Mutating a nanobody against an Actinomycetota PPC domain-containing protein

The target is a PPC domain-containing protein from Actinomycetota, possibly a single domain of it: MKVHRYQPGSIHLIRADAGDDLVGFITRYAADNGIKAAWFTYLGAVQFASLRYYDQISREYRDFTIDQRLEILSGVGNVSLLHGEPFVHTHAVLADADGHAFGGHVNTGSIVWALEIRLEEFSGDPPARLFDEPTGLSLWGDDGPEA

The starting nanobody, numbered sequentially along the chain rather than by an antibody scheme: QVQLVESGGGPVEAGGSLRLSCAASGRTFSLDIMAWFRQAPGKEREFLSVLFLITGSTSIADSVKGRFTMSRDPAKITVYLQMNGLKPEDTAVYYCAAGEFDYGFRPDEPSSWDDWGQGTQVTVSS

Predicted complex (target, then binder):
Amino acid sequence: MKVHRYQPGSIHLIRADAGDDLVGFITRYAADNGIKAAWFTYLGAVQFASLRYYDQISREYRDFTIDQRLEILSGVGNVSLLHGEPFVHTHAVLADADGHAFGGHVNTGSIVWALEIRLEEFSGDPPARLFDEPTGLSLWGDDGPEA
Amino acid sequence: QVQLVESGGGPVEAGGSLRLSCAASGRTFSLDIMAWFRQAPGKEREFLSVLFLITGSTSIADSVKGRFTMSRDPAKITVYLQMNGLKPEDTAVYYCAAGEFDYGFRPDEPSSWDDWGQGTQVTVSS
């Protein structure tokens, strides 16, 4: 178990533009505003979805794309540090015109039609992601400096 | 699926400068990161620098810090390695690499990178 305790910071209500890269937009916003620790939720629509699935046995990503216009029913994510860079980790549930739902880890290359974001910035030392041998993923490390 | 083409290598005298280029093409829509590595004869590939395409941030290996600078063309997916104060020890094949910035990413491990260029030779004479 790894625990990070924060005081609330600023709340940002953000709207992207049609054609923006969903992950790229949030990453750029975080970098430009010095945001290194945050939680966010969003809704809207995409013109194209680029998603991925982590295979827990092979420890490999499987990327897939949905080349159609989709509603963003629910998106959630966080900002932390990975190799000193703002890292946007976000998952979404998307729906087609018939209400069929898709979802996954949202990858760079997902193209916005409409996107409305509530981002809560945290005040304090940001979580840094470190390689976690049991999962093969870089997960939040300890709160303090490493020896 | 991503094609990388390095250029700008060649012979140079010690203390001189070279600028390497790497252009990415093909299926680039999910590309997040590009890097430079080098491989001297009989040695493993050595990480030199990484550029994060979304933020424009760079990180450079301590061994070349202050002499090498990585940058990009803001209009296209092309990255550069500016090499100043070249030494005979910098003689190597220089490789461009590309990939996605994810949980499994470890920049200094060649196996973490999905796509590689064919390399360009840099030869530094004394």
């Amino acid at each position: 178990m790894k625990v990070h305790r924060y005081q609330p910071g600023s709340i940002h209500l953000i709207r992207a533009d049609a054609g923006d890269d969903l992950v790229g937009f949030i990453t750029r916003y975080a970098a430009d505003n010095g945001i290194k620790a945050a939680w966010f939720t969003y809704l809207g629509a995409v013109q194209f979805a680029s998603l991925r699935y982590y295979d827990q046995i092979s420890r490999e990503y499987r990327d897939f794309t949905i080349d159609q216009r989709l509603e963003i029913l629910s998106g959630v994510g966080n900002v932390s540090l990975l190799h000193g860079e703002p890292f946007v980790h976000t998952h979404a549930v998307l729906a087609d015109a018939d209400g069929h739902a898709f979802g996954g880890h949202v990858n760079t290359g997902s193209i916005v039609w409409a996107l409305e974001i509530r981002l809560e910035e945290f005040s304090g030392d940001p979580p840094a992601r470190l390689f976690d041998e049991p999962t093969g993923l870089s997960l939040w490390g300890d709160d303090g400096p490493e020896a | 699926q991503v094609q990388l083409v390095e250029s700008g290598g060649g012979p140079v005298e010690a203390g001189g400068s070279l600028r390497l280029s790497c252009a990415a093409s093909g299926r680039t829509f999910s590309l997040d990161i590009m890097a430079w590595f080098r491989q001297a004869p009989g040695k493993e590939r050595e990480f030199l620098s990484v550029l994060f395409l979304i933020t424009g941030s760079t990180s450079i290996a301590d061994s070349v810090k202050g002499r090498f600078t990585m940058s990009r063309d803001p209009a296209k997916i092309t990255v550069y390695l500016q090499m100043n104060g070249l030494k005979p020890e910098d003689t190597a094949v220089y490789y461009c690499a590309a990939g996605e910035f994810d949980y499994g990413f470890r920049p200094d491990e060649p196996s973490s990178w999905d796509d590689w260029g064919q390399g360009t030779q840099v030869t530094v004479s004394s």

Every structure and change in binding described here is a computed prediction, not a measurement.

The first variant, Phe101Leu in CDR3, is a poorer predicted binder than the starting design, which remains the parent. Phe101 rests against the target's Leu82, Glu85 and Phe87. With leucine, the nanobody cannot be placed reliably on the target. The smaller side chain is still hydrophobic, but may not cover this patch as a flat ring does.

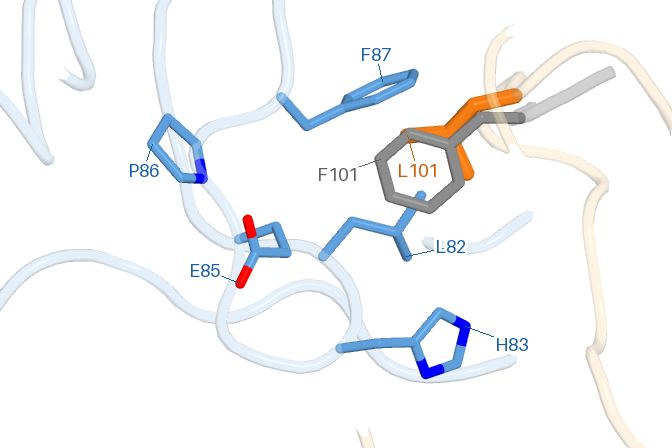
Phe101Leu beside the target's Leu82, Glu85 and Phe87, with the old side chain gray, the new one orange and target residues blue. Here and below, any dashes link polar atoms that lie close in one sampled model; the description keeps to bonds found in a majority of the models.

Ser30Lys, in CDR1, is predicted to be harmless but no improvement, and is not kept. Serine only grazes the target's Thr108, whereas lysine reaches Asp63 and forms a salt bridge. The cost of taking both charges out of water may cancel the gain.

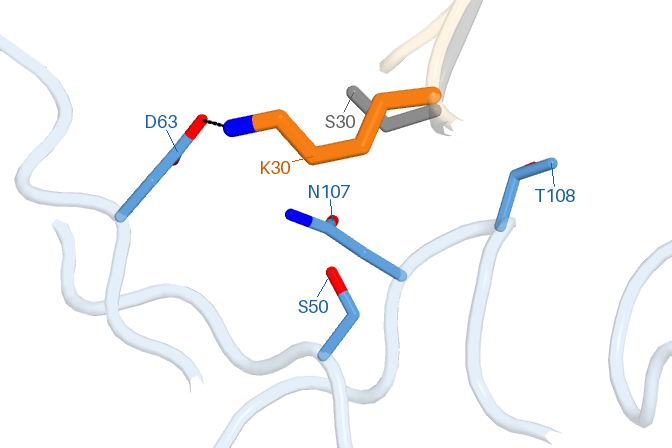
Ser30Lys with the target's Asp63, Asn107 and Thr108.

Thr55Val + Arg106Ser comes out level with the parent in the prediction. In CDR2, Thr55 hydrogen-bonds to the target's Glu85; valine, similar in shape but lacking the hydroxyl, leans on Ala31 instead. In CDR3, Arg106 lies against the target's Phe131, while serine finds no lasting partner. Neither original contact seems essential, although the mutations could offset each other. The parent stays.

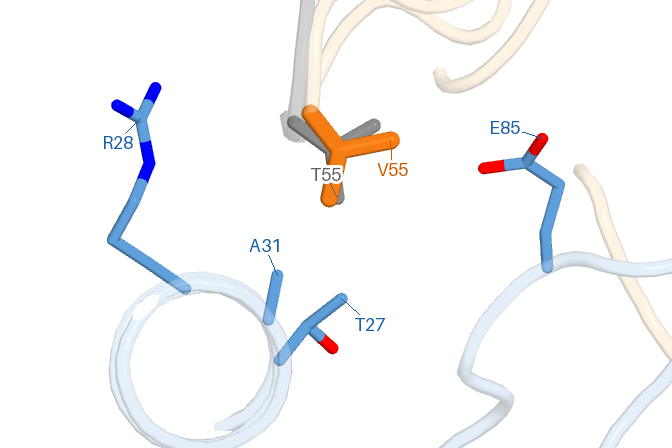
Thr55Val near the target's Thr27, Arg28, Ala31 and Glu85.

Asp32Leu + Ile54Asp is expected to be a weaker binder and is set aside. Asp32 in CDR1 hydrogen-bonds to the target's Thr108. Ile54 in CDR2 sits against a target helix at Thr27, with a backbone hydrogen bond to Arg28. The variant has no dependable binding position. It removes a hydrogen-bonding side chain at one site and puts a charge into a hydrophobic contact at the other, and either could be responsible.

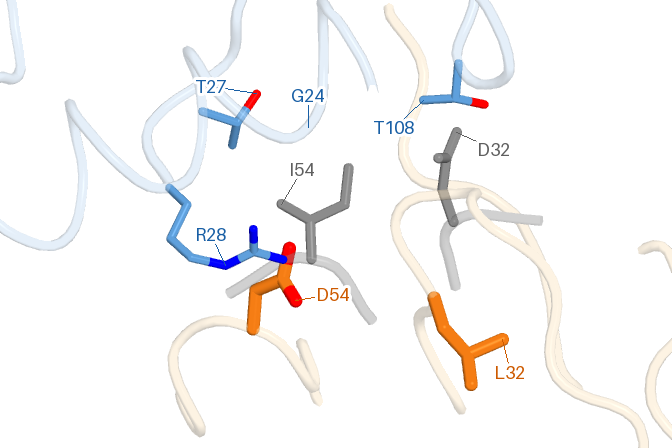
Asp32Leu + Ile54Asp with the target's Gly24, Thr27, Arg28 and Thr108.

Ile54Tyr + Thr55Met comes out behind in the prediction and is dropped. The parent's contacts here are with the target's Thr27, Arg28 and Glu85, but the variant's placement is too uncertain to say what replaces them. Two longer side chains in place of compact, branched ones may crowd the helix, though their effects cannot be separated.

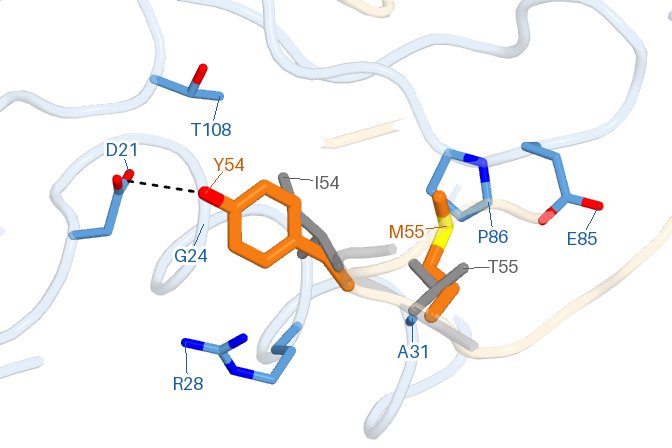
Ile54Tyr + Thr55Met near the target's Gly24, Arg28, Ala31 and Glu85.

Asp32Asn + Phe101Gln is predicted to be harmful, leaving the parent unchanged. No trustworthy complex emerges. Asparagine could in principle keep the hydrogen bond to the target's Thr108, while glutamine brings a polar amide to Leu82 and Phe87. The earlier leucine result makes the loss of Phe101 a plausible cause, but Asp32Asn may contribute too.

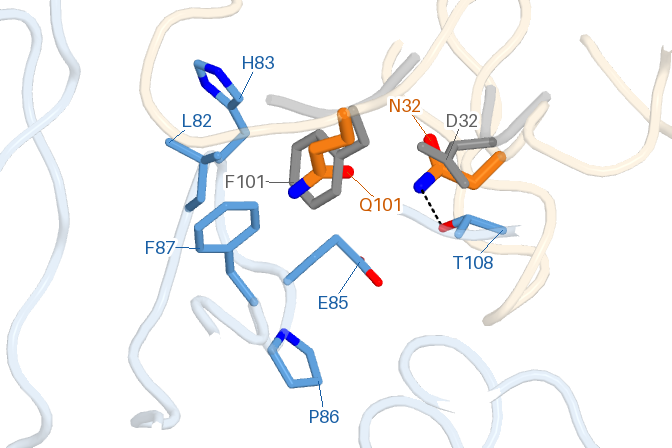
Asp32Asn + Phe101Gln with the target's Leu82, Glu85, Phe87 and Thr108.

Ile54Arg on its own gives a poorer predicted binder, again without a well-defined position on the target, and is not kept. A long, positive side chain replaces the isoleucine beside the target's Thr27 and the similarly charged Arg28. Since variants carrying aspartate or tyrosine here also fall behind, the site probably prefers a compact hydrophobic residue to a charge of either sign.

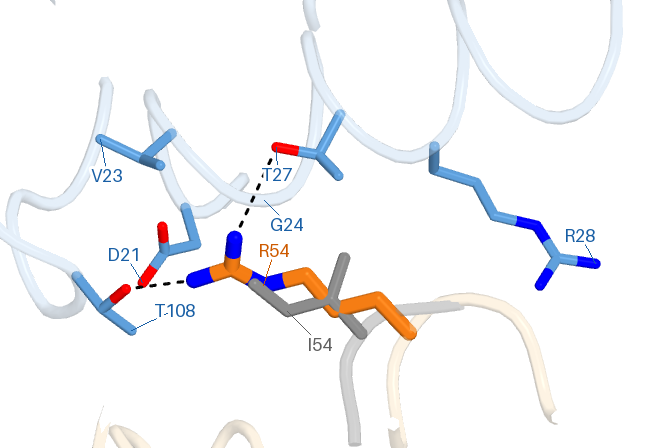
Ile54Arg beside the target's Asp21, Gly24, Thr27 and Arg28.

With Phe52Asn in CDR2, the nanobody is expected to be a weaker binder, so the parent stands. The phenylalanine ring lies against the target's Glu85, and with asparagine the binding arrangement becomes uncertain. A small amide may not replace the ring's surface, or its support for the surrounding loops.

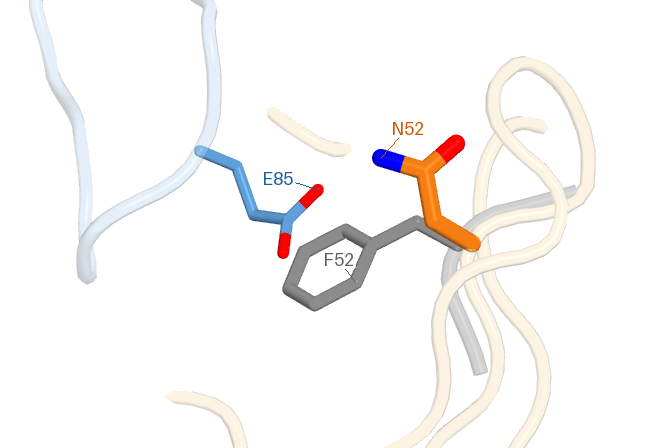
Phe52Asn next to the target's Glu85.

Tyr103Trp + Arg106Asn, both in CDR3, makes no clear difference to predicted binding and is not adopted. Tyr103 nestles among the target's Phe87, His89, His105 and Leu137, and its backbone hydrogen-bonds to Ser138. Tryptophan keeps all of this and also reaches Leu139. Asn106 gives up the target's Phe131 and only brushes His83. There appears to be room for a larger ring at 103, though any gain could be masked by the change at 106.

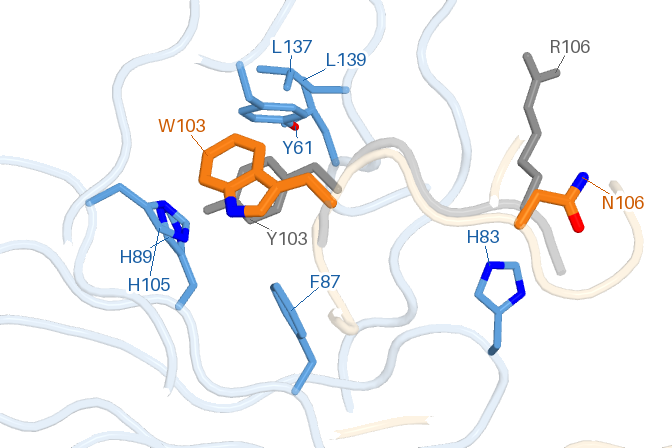
Tyr103Trp + Arg106Asn with the target's His83, Phe87, His89, His105, Leu137 and Leu139.

Phe52Tyr is predicted to be harmless, with no gain to carry forward. Tyrosine lies against the target's Glu85 just as phenylalanine does, and the nanobody's Phe29 picks up a contact with the target's Phe48. Together with the asparagine result, this suggests that the ring matters and the hydroxyl is optional.

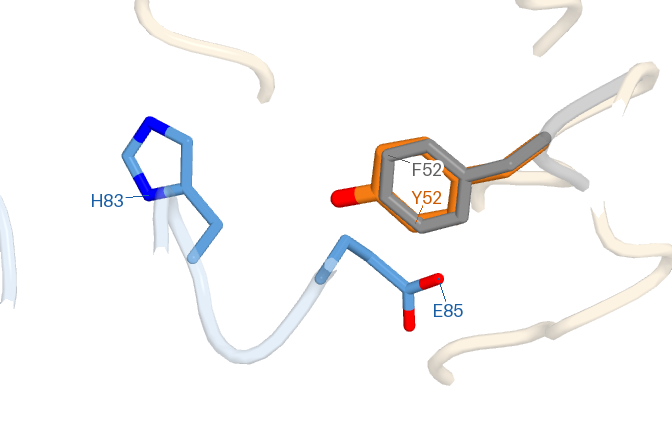
Phe52Tyr beside the target's His83 and Glu85.

Thr55Asp comes out far behind in the prediction and is discarded. Threonine hydrogen-bonds to the target's Glu85, whereas the aspartate variant settles into no credible binding position. The valine variant does without that bond at no net cost, so the likelier problem is repulsion between the new carboxylate and Glu85.

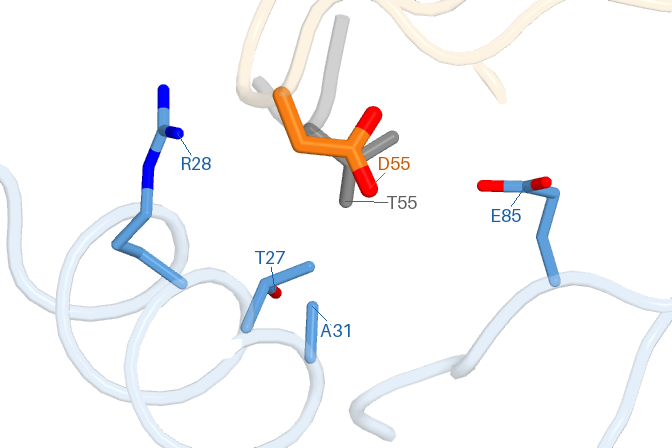
Thr55Asp, laid onto the earlier design's pose, near the target's Arg28, Ala31 and Glu85.

Tyr103Glu is predicted to be helpful and becomes the new parent. Glutamate loses tyrosine's contact with the target's His105, but stays against Phe87, His89 and Leu137 and keeps the backbone bonds to Ser138. It also gains hydrogen bonds to the target's Tyr61 and His89. This pocket has polar groups that the aromatic residues leave unpaired, and a carboxylate on a short hydrocarbon stem seems to suit both its polar and its greasy parts.

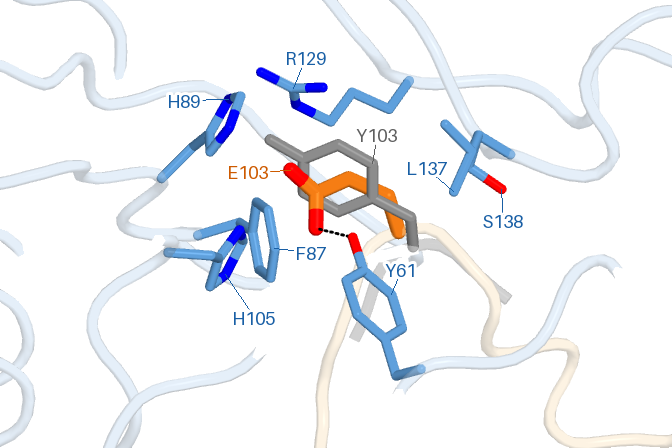
Tyr103Glu among the target's Tyr61, Phe87, His89, His105, Leu137 and Ser138.

Phe105Val, in CDR3 of this new parent, leaves predicted binding about where it was and is not retained. Both residues hydrogen-bond to the target's His83 through the backbone, which may be why a smaller hydrophobic side chain serves about as well.

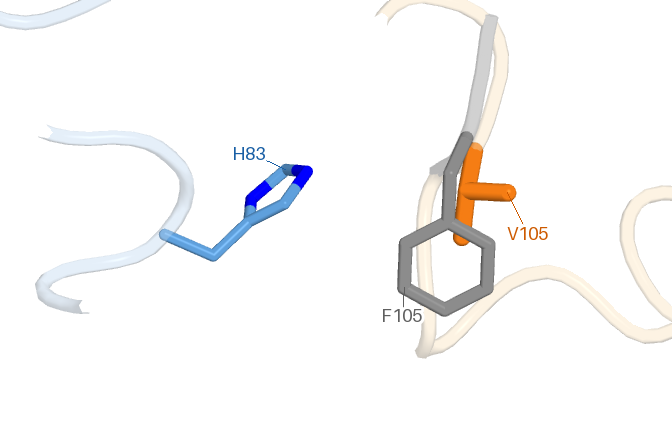
Phe105Val next to the target's His83.

Gly104Gln is expected to be a stronger binder and joins Tyr103Glu in the parent. The CDR3 glycine makes only glancing contact with the target's Tyr61, Gly136 and Leu137. Glutamine lies along the target's Tyr54 and Tyr61 and hydrogen-bonds to the backbone of Arg59 and Gly136. The nanobody's Glu103 keeps its hydrogen bond to His89, though it no longer fits as closely against it. The gain probably comes from filling unused space with a side chain that also pairs with exposed backbone.

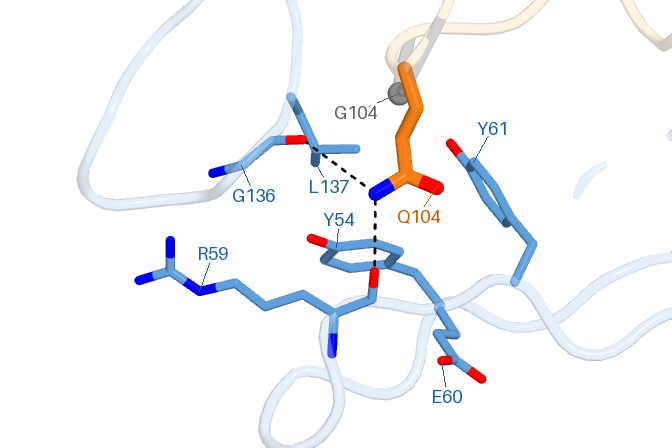
Gly104Gln with the target's Tyr54, Arg59, Tyr61 and Gly136.

Gln104Phe is a poorer predicted binder than this parent, so glutamine stays. The ring spreads across the target's Tyr54, Arg59, Glu60, Tyr61 and Leu137, but cannot make the hydrogen bonds to the backbone of Arg59 and Gly136. Broader contact apparently does not make up for them.

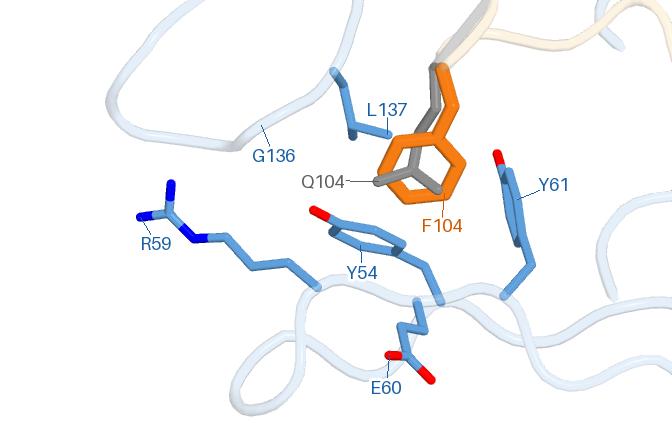
Gln104Phe with the target's Tyr54, Arg59, Glu60, Tyr61, Gly136 and Leu137.

Phe105Asp is predicted to be harmful and is not kept. In the current parent, Phe105 rests against the target's His83 as well as bonding to it through the backbone; aspartate keeps only the bond. The nanobody's Phe101 gains contact with His83, while Gln104 loses its bond to the target's Gly136. Since valine was tolerated in the earlier parent, the trouble may be a charge that unsettles the loop, more than the missing ring.

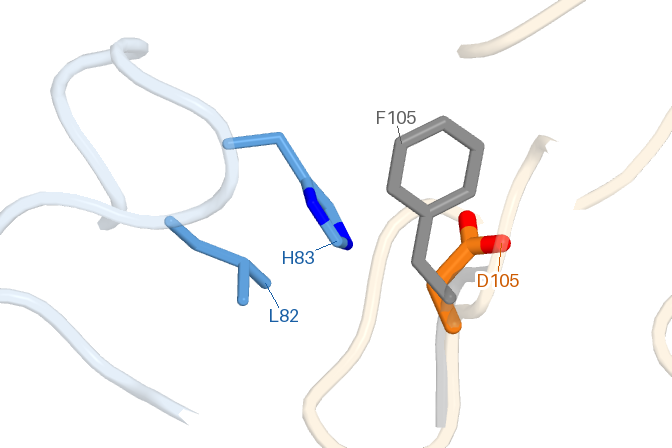
Phe105Asp beside the target's Leu82 and His83.

Phe101Leu, now made in the parent carrying Glu103 and Gln104, is expected to be a much weaker binder and is dropped. This time the complex can be modelled: leucine still touches the target's Leu82 and Phe87 but no longer reaches Glu85, and the nanobody's Glu103 regains its close fit with His89. These small shifts do not fully explain so large a loss, but every variant lacking Phe101 points to a need for the ring.

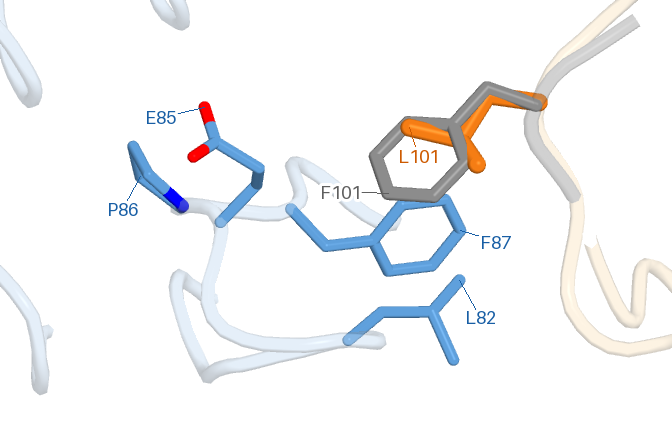
Phe101Leu with the target's Leu82, Glu85, Pro86 and Phe87.

Ser30Asn + Glu100Gln comes out ahead in the prediction and is carried forward. Asn30 makes firmer contact with the target's Thr108 than serine does. In CDR3, Glu100 forms a salt bridge with the target's Arg52 but also sits close to the negative Asp63. Glutamine gives up the bridge, removes the repulsion and hydrogen-bonds to the target's Asp63 and Asn107. A neutral amide plausibly suits these mixed charges better, though neither mutation is tested alone.

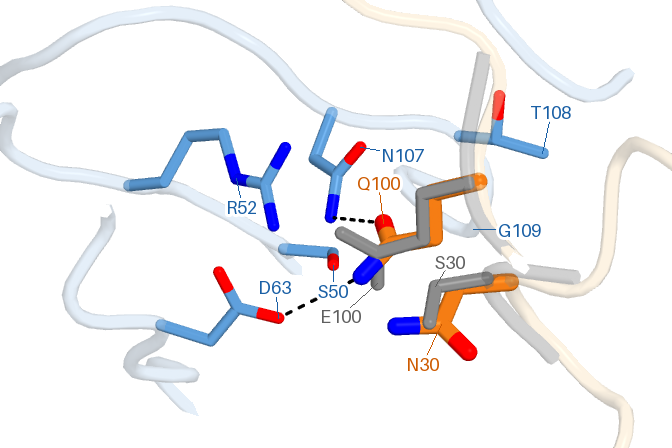
Ser30Asn + Glu100Gln with the target's Arg52, Asp63, Asn107 and Thr108.

The best design overall carries Ser30Asn + Glu100Gln + Tyr103Glu + Gly104Gln. It is a far better predicted binder than the start, with a modelled interface of moderate confidence.

Its sequence is: QVQLVESGGGPVEAGGSLRLSCAASGRTFNLDIMAWFRQAPGKEREFLSVLFLITGSTSIADSVKGRFTMSRDPAKITVYLQMNGLKPEDTAVYYCAAGQFDEQFRPDEPSSWDDWGQGTQVTVSS

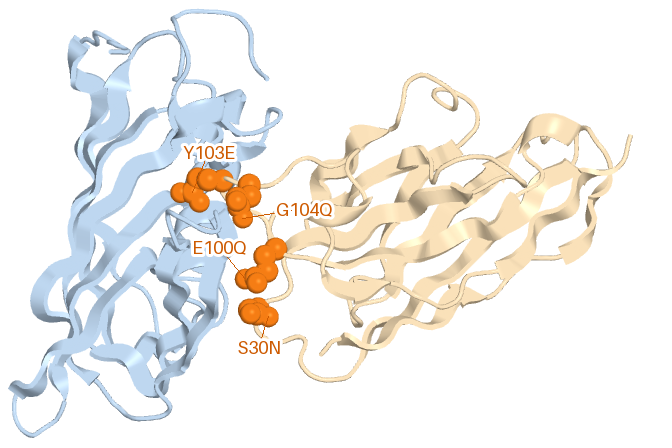
The whole final complex, with the target pale blue, the nanobody pale orange and side chains that differ from the start as orange spheres.

The predictions favor a binder whose CDR3 combines an aromatic anchor with well-matched polar groups. The anchor is Phe101, against the target's Leu82, Glu85 and Phe87. Glutamate at 103 pairs with the target's Tyr61 and His89 while its backbone holds Ser138. Glutamine at 104 lies along the target's Tyr54 and Tyr61 and bonds to the backbone of Arg59, although its bond to Gly136 is absent from the final model. Gln100 beside the target's Asp63 and Asn107 is favored in combination with Asn30 beside Thr108. The nanobody's Asp102, never varied, keeps a salt bridge to the target's Arg52.

In CDR2, the predictions favor an aromatic ring at 52 against the target's Glu85, a compact hydrophobic residue at 54 against the helix, and a small uncharged one at 55. Asp32 keeps its bond to the target's Thr108, but its own importance is unresolved because it is only changed in pairs. Position 105 accepts either hydrophobic residue tried, and 106 appears permissive. The predictions argue against removing the ring at 52 or 101, placing a charge at 54 or an acid at 55 or 105, and trading the hydrogen bonds at 104 for bulk.